The target is a MarR-family transcriptional regulator from Eubacteriales.

Target sequence: MKTAKGAEISSLLKEINHELNNKLKCSFKDSELTIPQINALKILYSNKKMKLTELSQEMKLANSTVSGIVDRLEQQGLVERVRSHEDKRIVYLILSPKTDDIKDDIHDTVNEYLASLVSKGSEEEINDVVKGLKTLKDLLNR

Starting binder: MSEKIKEIVEKILEMTIKEFFEFFEEVENNPDKKDELEALRIVAEQQLGVTDIFGVFLSLASF

Structure prediction before any mutation:
Amino acid sequence: MKTAKGAEISSLLKEINHELNNKLKCSFKDSELTIPQINALKILYSNKKMKLTELSQEMKLANSTVSGIVDRLEQQGLVERVRSHEDKRIVYLILSPKTDDIKDDIHDTVNEYLASLVSKGSEEEINDVVKGLKTLKDLLNR
Amino acid sequence: MSEKIKEIVEKILEMTIKEFFEFFEEVENNPDKKDELEALRIVAEQQLGVTDIFGVFLSLASF
Repeated sequence: MKTAKGAEISSLLKEINHELNNKLKCSFKDSELTIPQINALKILYSNKKMKLTELSQEMKLANSTVSGIVDRLEQQGLVERVRSHEDKRIVYLILSPKTDDIKDDIHDTVNEYLASLVSKGSEEEINDVVKGLKTLKDLLNR
Repeated sequence: MSEKIKEIVEKILEMTIKEFFEFFEEVENNPDKKDELEALRIVAEQQLGVTDIFGVFLSLASF
């Protein structure tokens, strides 16, 4: 009985993970963005402006790899290279205003999926899910 | 990290989000593709700070 419940929980977690990954894949089926491009945009959003070497350090990738990522982001109009006013030998990477549109598109894609999931259930069903997840989290921490 | 896994990581870094998950589906239950699965987990941890593929969804939701 209890061994069967442990197996049931394990199976459910695997099935849920698979379902969410499938939905994520479908939600981004038309997106040209890569994982490191999203990471670069998130880091630049948080730091406002950075040198290439600083971005490479944050991304934990070689300078040449990050340079290629930035080149593509610049080609897409999402990142700009600008010279420092204080030292014109220094070039900074900054987000272009177009990135706000991409961020909104990413949020809409993910939030539309989450809203669809929540809207399929009754308020009581969704509350049960939240409660069950909180209970599982508590059990994992004992 | 092995040189083979480094080469796979470099290929994964060029994948779109769709291609990333398609590749994960191809390799996740294939015992002959453990290096590929490890490379996928390395990229997810390195680029999104998550320890498994499930966390990628949540990382994207928080952007």

Every structure and binding effect described here is a computational prediction, not a measurement.

## Mutant 1: V56→A

Per the model, V56→A leaves binding about where it is in the starting design, which remains the current lead. Binder V56, in helix 4, only grazes target L24, and alanine likewise grazes target N21 and L24. There seems to be little packing to lose.

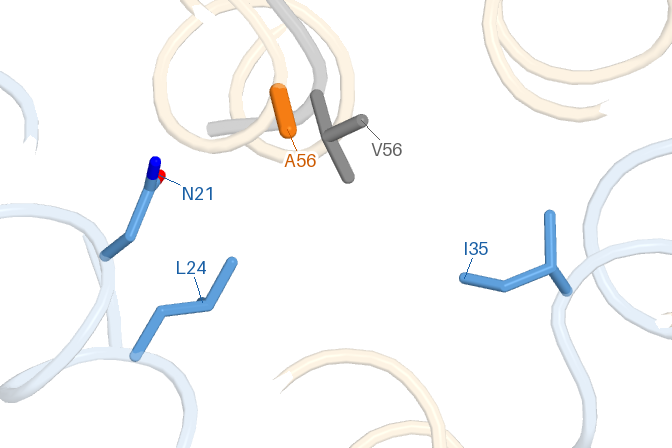
Binder V56→A near target N21, L24 and I35, with the old side chain gray, the new one orange and target residues blue. In every panel, a dashed line is a polar contact in that particular model; a bond that most other predictions lack is treated as absent in the text.

## Mutant 2: F63→W

With F63→W, binding is expected to increase over the current lead. At the binder's C-terminus, either ring lies against target L41, K42, K103 and I106, while the backbone hydrogen-bonds to target H107. Since the partners are unchanged, the larger indole probably covers their nonpolar surfaces more fully. W63 is carried forward.

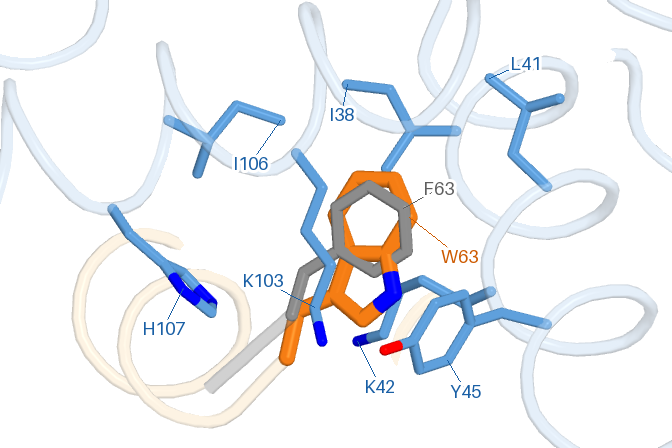
Binder F63→W among target L41, K42, Y45, K103, I106 and H107.

## Mutant 3: I53→R

The binder with I53→R should bind about as avidly as the current lead. In helix 4, binder I53 hydrogen-bonds to target N21 through its backbone, whereas arginine rests against that residue. The trade appears even and is not kept.

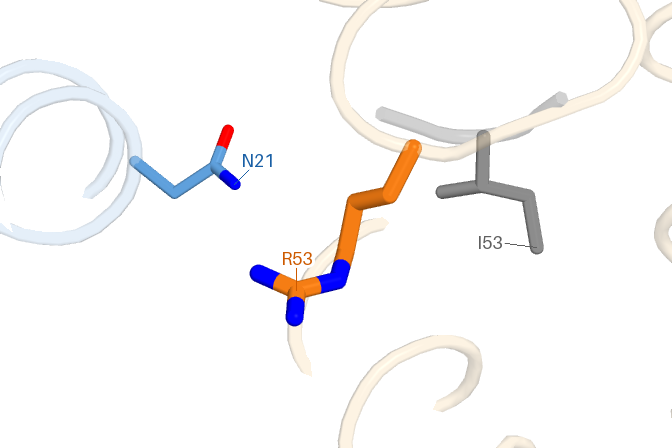
Binder I53→R beside target N21.

## Mutant 4: E25→G

Modelled binding after E25→G falls below that of the current lead. Binder E25, in helix 2, forms a salt bridge with target K25, while glycine makes no lasting contact. Losing the charge pair is the likely cost, and glycine may also loosen the helix.

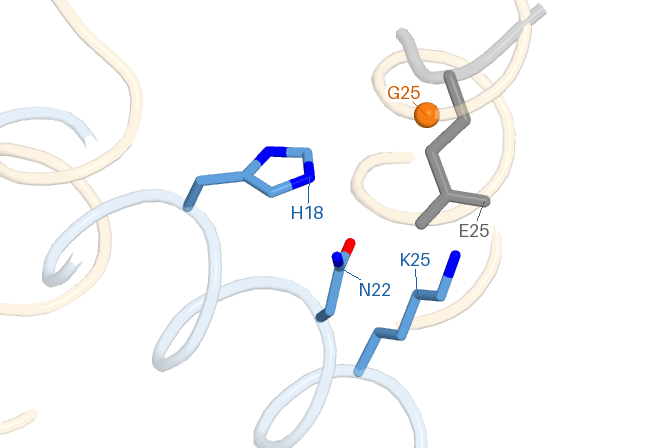
Binder E25→G near target H18, N22 and K25.

## Mutant 5: Q47→N

With Q47→N, binding is expected to drop far below that of the current lead. Binder Q47, in helix 3, fits against target I35, P36 and N39, and hydrogen-bonds to target N39 and the M59 backbone. Asparagine loses these bonds and the P36 contact, and binder Q46 lets go of target K60. One methylene shorter, the amide apparently cannot reach its partners.

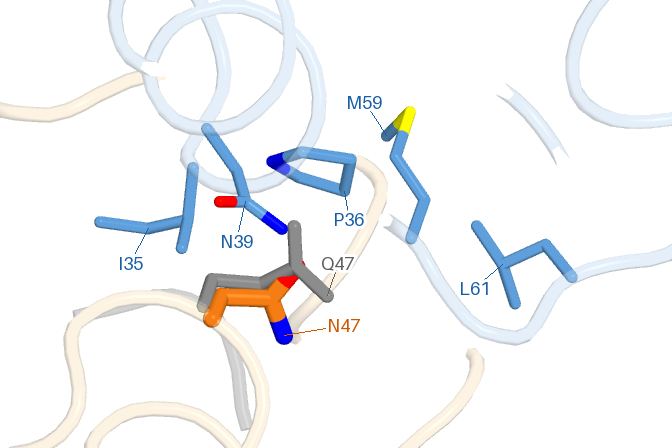
Binder Q47→N with target I35, P36, N39 and M59.

## Mutant 6: F57→K

The F57→K mutant should bind less avidly than the current lead. Binder F57, in helix 4, sits against target L20, L24 and V110, of which lysine retains only L24. This hydrophobic patch probably suits a broad ring better than a flexible, charged chain.

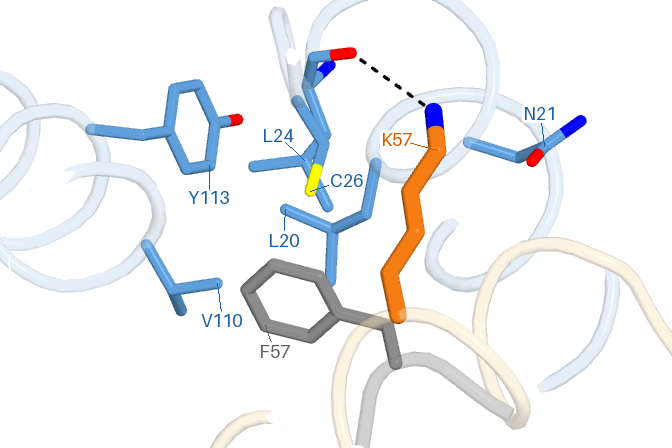
Binder F57→K near target L20, L24, V110 and Y113.

## Mutant 7: Q46→D, F54→T, W63→K

Per the model, Q46→D, F54→T and W63→K together move binding sharply downward from the current lead. Binder D46 lacks glutamine's hydrogen bond to the target K60 backbone. Binder T54 merely brushes target N17, where phenylalanine packs, and binder K63 holds none of tryptophan's contacts. The pose also shifts, and no single substitution can be blamed.

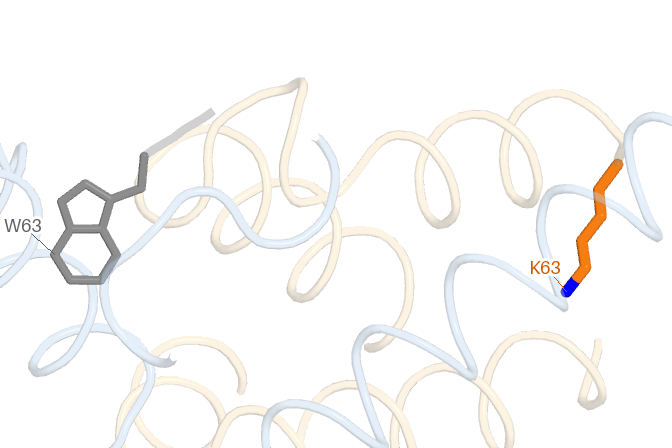
Binder W63→K, with the old binder laid onto the new pose and no target residue near enough to draw.

## Mutant 8: Q47→S, V56→A, W63→D

With Q47→S, V56→A and W63→D, binding is expected to decrease greatly relative to the current lead. The binder cannot be placed reliably, so there are no new contacts to read. Since V56→A alone is neutral, suspicion falls on shortening binder Q47 and replacing the terminal ring with a charge.

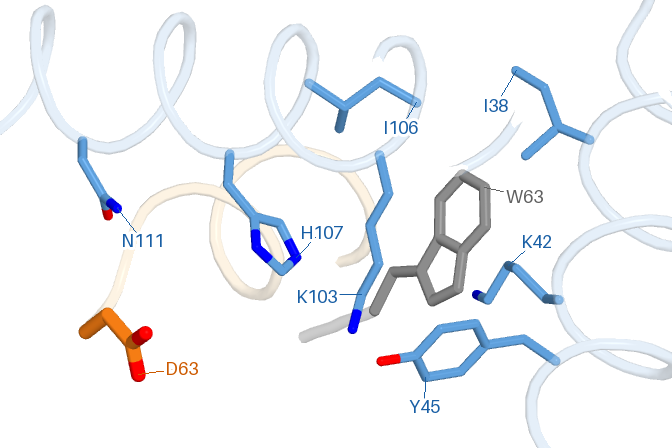
Binder W63→D, laid onto the earlier design's pose, near target K42, Y45, K103 and H107.

## Mutant 9: L13→M, F24→W, I53→R

A binder with L13→M, F24→W and I53→R should hold the target about as well as the current lead. In helix 1, binder M13 keeps leucine's contact with target P36 and adds target L61. Neither ring at binder position 24 engages the target, and binder R53 only skims target N17, H18 and N21. None is carried forward.

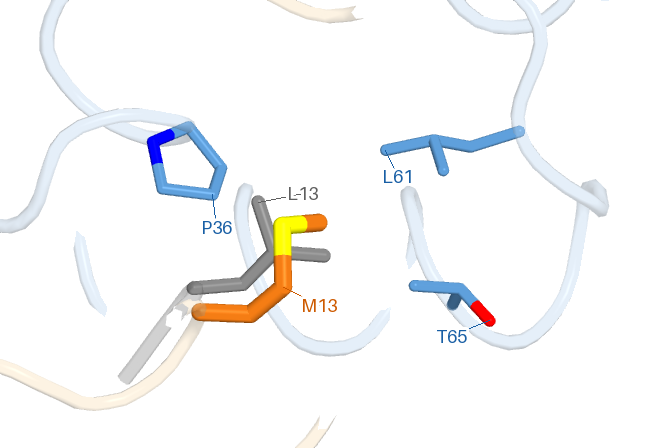
Binder L13→M near target P36, L61 and T65.

## Mutant 10: L13→M, F24→W, K33→R

Computed binding after L13→M, F24→W and K33→R hardly moves, and the current lead stands. Binder M13 again reaches target L61, while binder positions 24 and 33 have no lasting contact before or after. Methionine's extra reach seems to be worth little.

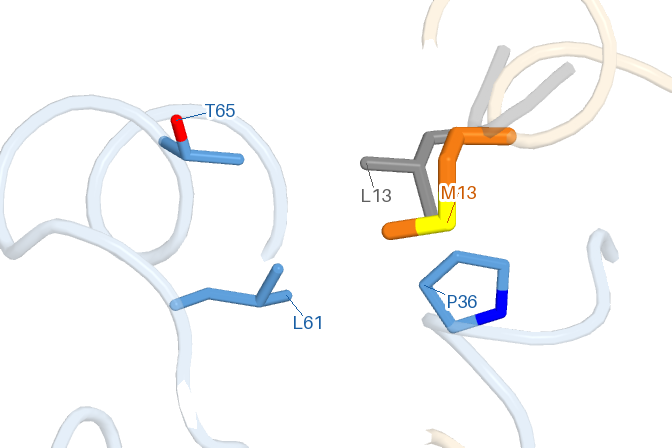
Binder L13→M beside target P36, L61 and T65.

## Mutant 11: K18→R, E22→L, F24→N

With K18→R, E22→L and F24→N, all in helix 2, binding is expected to decrease from the current lead. Binder R18 keeps lysine's contact with target K29 but loses target K25, against which binder L22 now packs. Binder N24 makes no steady contact. These changes do not clearly explain the decline, though asparagine is a poor helix former.

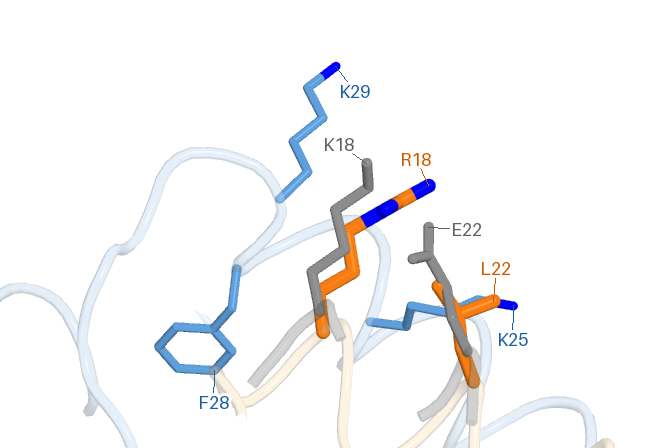
Binder K18→R and E22→L near target K25, F28 and K29.

## Mutant 12: E25→Q

The E25→Q mutant should bind less tightly than the current lead. Glutamine hydrogen-bonds to target N22 and K25 in place of the salt bridge to K25. It keeps glutamate's size, so this result and the glycine mutant together suggest that the negative charge matters.

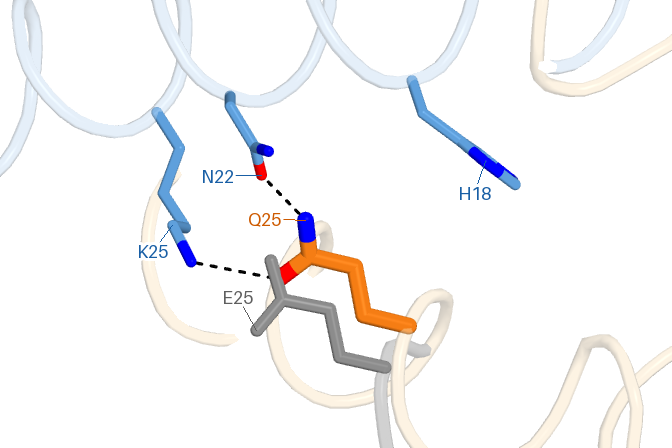
Binder E25→Q near target H18, N22 and K25.

## Mutant 13: L48→K

Per the model, L48→K sends binding far below that of the current lead. Binder L48, in helix 3, rests on target I35, whereas lysine sits near the like charge of target K60. Binder Q46 also loses target K60, and binder Q47 loses target I35. Repulsion and lost hydrophobic packing probably act together.

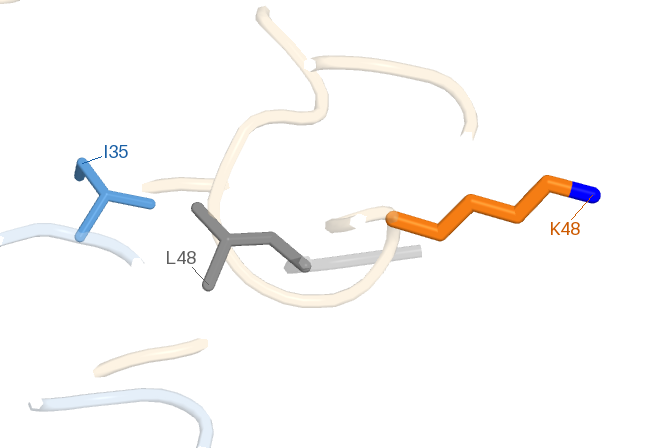
Binder L48→K beside target I35.

## Mutant 14: E28→D

With E28→D, binding is expected to weaken relative to the current lead. Binder E28, in helix 2, just reaches target H18, and the shorter aspartate does not. So light a contact hardly explains the result, although binder I53 and F57 also lose backbone hydrogen bonds to target N21.

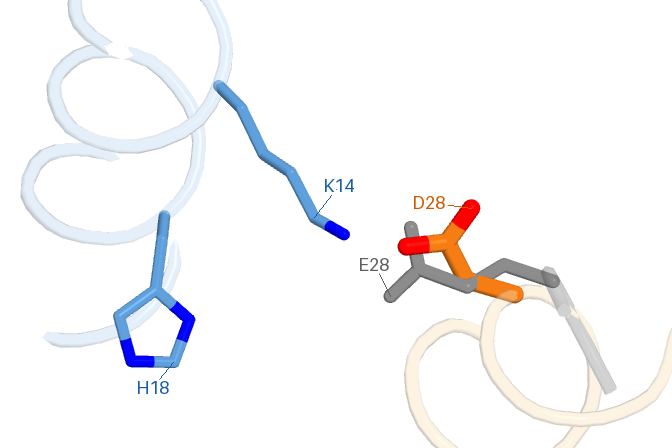
Binder E28→D near target K14 and H18.

## Mutant 15: K18→D, F57→Y, W63→Y

The binder with K18→D, F57→Y and W63→Y should bind less avidly than the current lead. Binder position 18 loses target K25, position 57 loses target L20 and V110, and position 63 loses target L41, I106 and H107. Tyrosine's hydroxyl may suit these nonpolar sites poorly, but the effects cannot be separated.

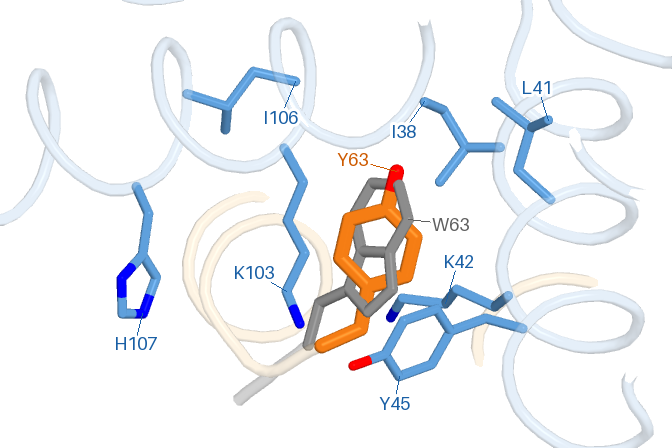
Binder W63→Y among target L41, K42, K103, I106 and H107.

## Mutant 16: F54→L

Modelled binding after F54→L stays about level, leaving the current lead in place. Binder F54, in helix 4, lies against target K14 and N17, and leucine keeps N17. A smaller hydrophobic side chain seems sufficient here.

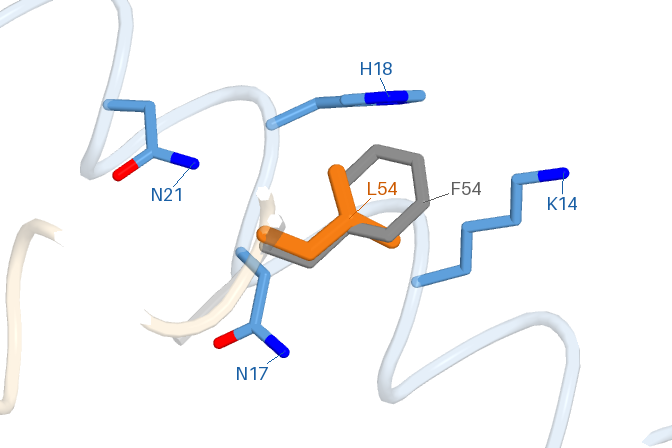
Binder F54→L near target K14, N17, H18 and N21.

## Mutant 17: S62→D

With S62→D, binding is expected to rise above that of the current lead. Binder S62, in the terminal loop, has no lasting contact, while aspartate comes just within reach of target K42. Charge attraction may help, as may repacking that brings binder I53 and F54 onto target L24. D62 is carried forward.

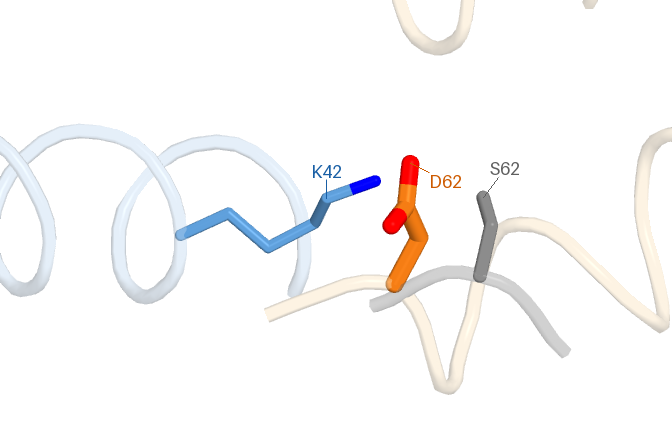
Binder S62→D beside target K42.

## Mutant 18: I5→V, T16→H, I53→R

A binder with I5→V, T16→H and I53→R should bind more avidly than the current lead. Binder position 5 stays out of contact. Where binder loop residue T16 simply leans on target E32, histidine packs against target S31 and E32 and hydrogen-bonds to their backbones. Binder R53 keeps isoleucine's packing with target L24 and adds hydrogen bonds to the target N21 and L24 backbones. Either set of bonds could contribute, and all three substitutions are kept.

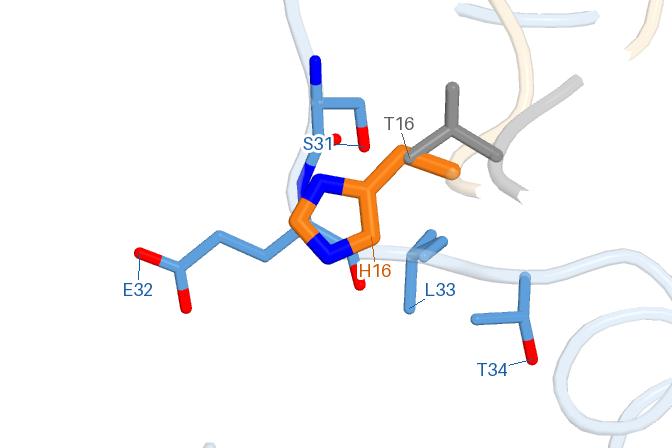
Binder T16→H along target S31, E32, L33 and T34.

## Mutant 19: R53→V

Per the model, binding after R53→V falls steeply from the current lead. Valine only grazes target N21 and L24, and its side chain cannot replace arginine's hydrogen bonds. Binder H16 also loses target S31. Arginine thus appears important here, although it brings no gain in mutants 3 and 9, perhaps because it does not bond to the target backbone in those settings.

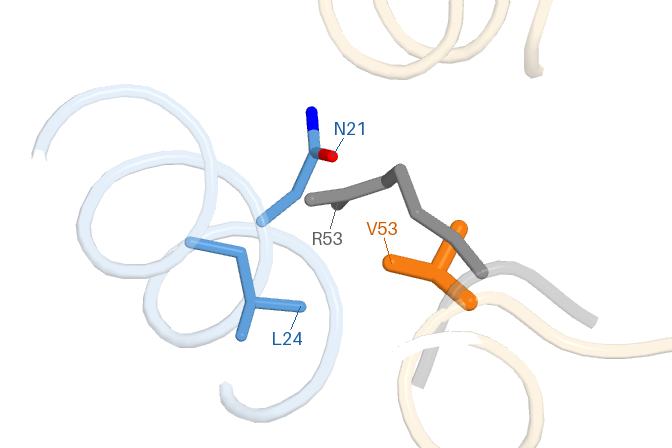
Binder R53→V near target N21 and L24, with the old binder laid onto the new pose.

## What the target favors

The best design is mutant 18, which carries I5→V, T16→H, I53→R, S62→D and F63→W and is predicted to bind far better than the start.

Final binder: MSEKVKEIVEKILEMHIKEFFEFFEEVENNPDKKDELEALRIVAEQQLGVTDRFGVFLSLADW

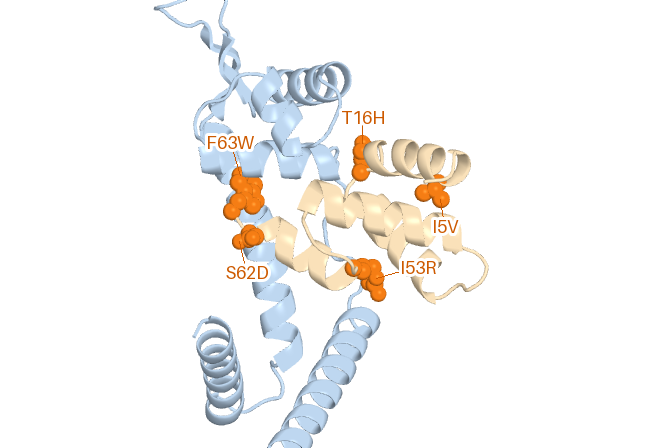
The final complex, with the target pale blue, the binder pale orange and side chains that differ from the start as orange spheres.

The predictions favor large, mostly nonpolar anchors toward the binder's C-terminus: phenylalanine at 57 against target L24 and V110, and tryptophan at 63 against target L41, K42 and K103. In binder helix 3, they favor leucine at 48 on target I35 and glutamine at 47, long enough to bond with target N39 and M59.

Around these anchors, they favor acidic residues near target lysines, with binder E25 facing target K25 and binder D62 near target K42. Arginine is preferred at binder position 53 when it can bond to the target backbone. Histidine at 16 may help similarly, though it is never tested alone. Binder positions 13, 54 and 56 tolerate the modest hydrophobic swaps tried.

The changes to avoid, by these predictions, are shortening binder Q47 or E28, removing the charge of binder E25, trading a hydrogen-bonded binder R53 for valine, and putting charged side chains at the hydrophobic anchors.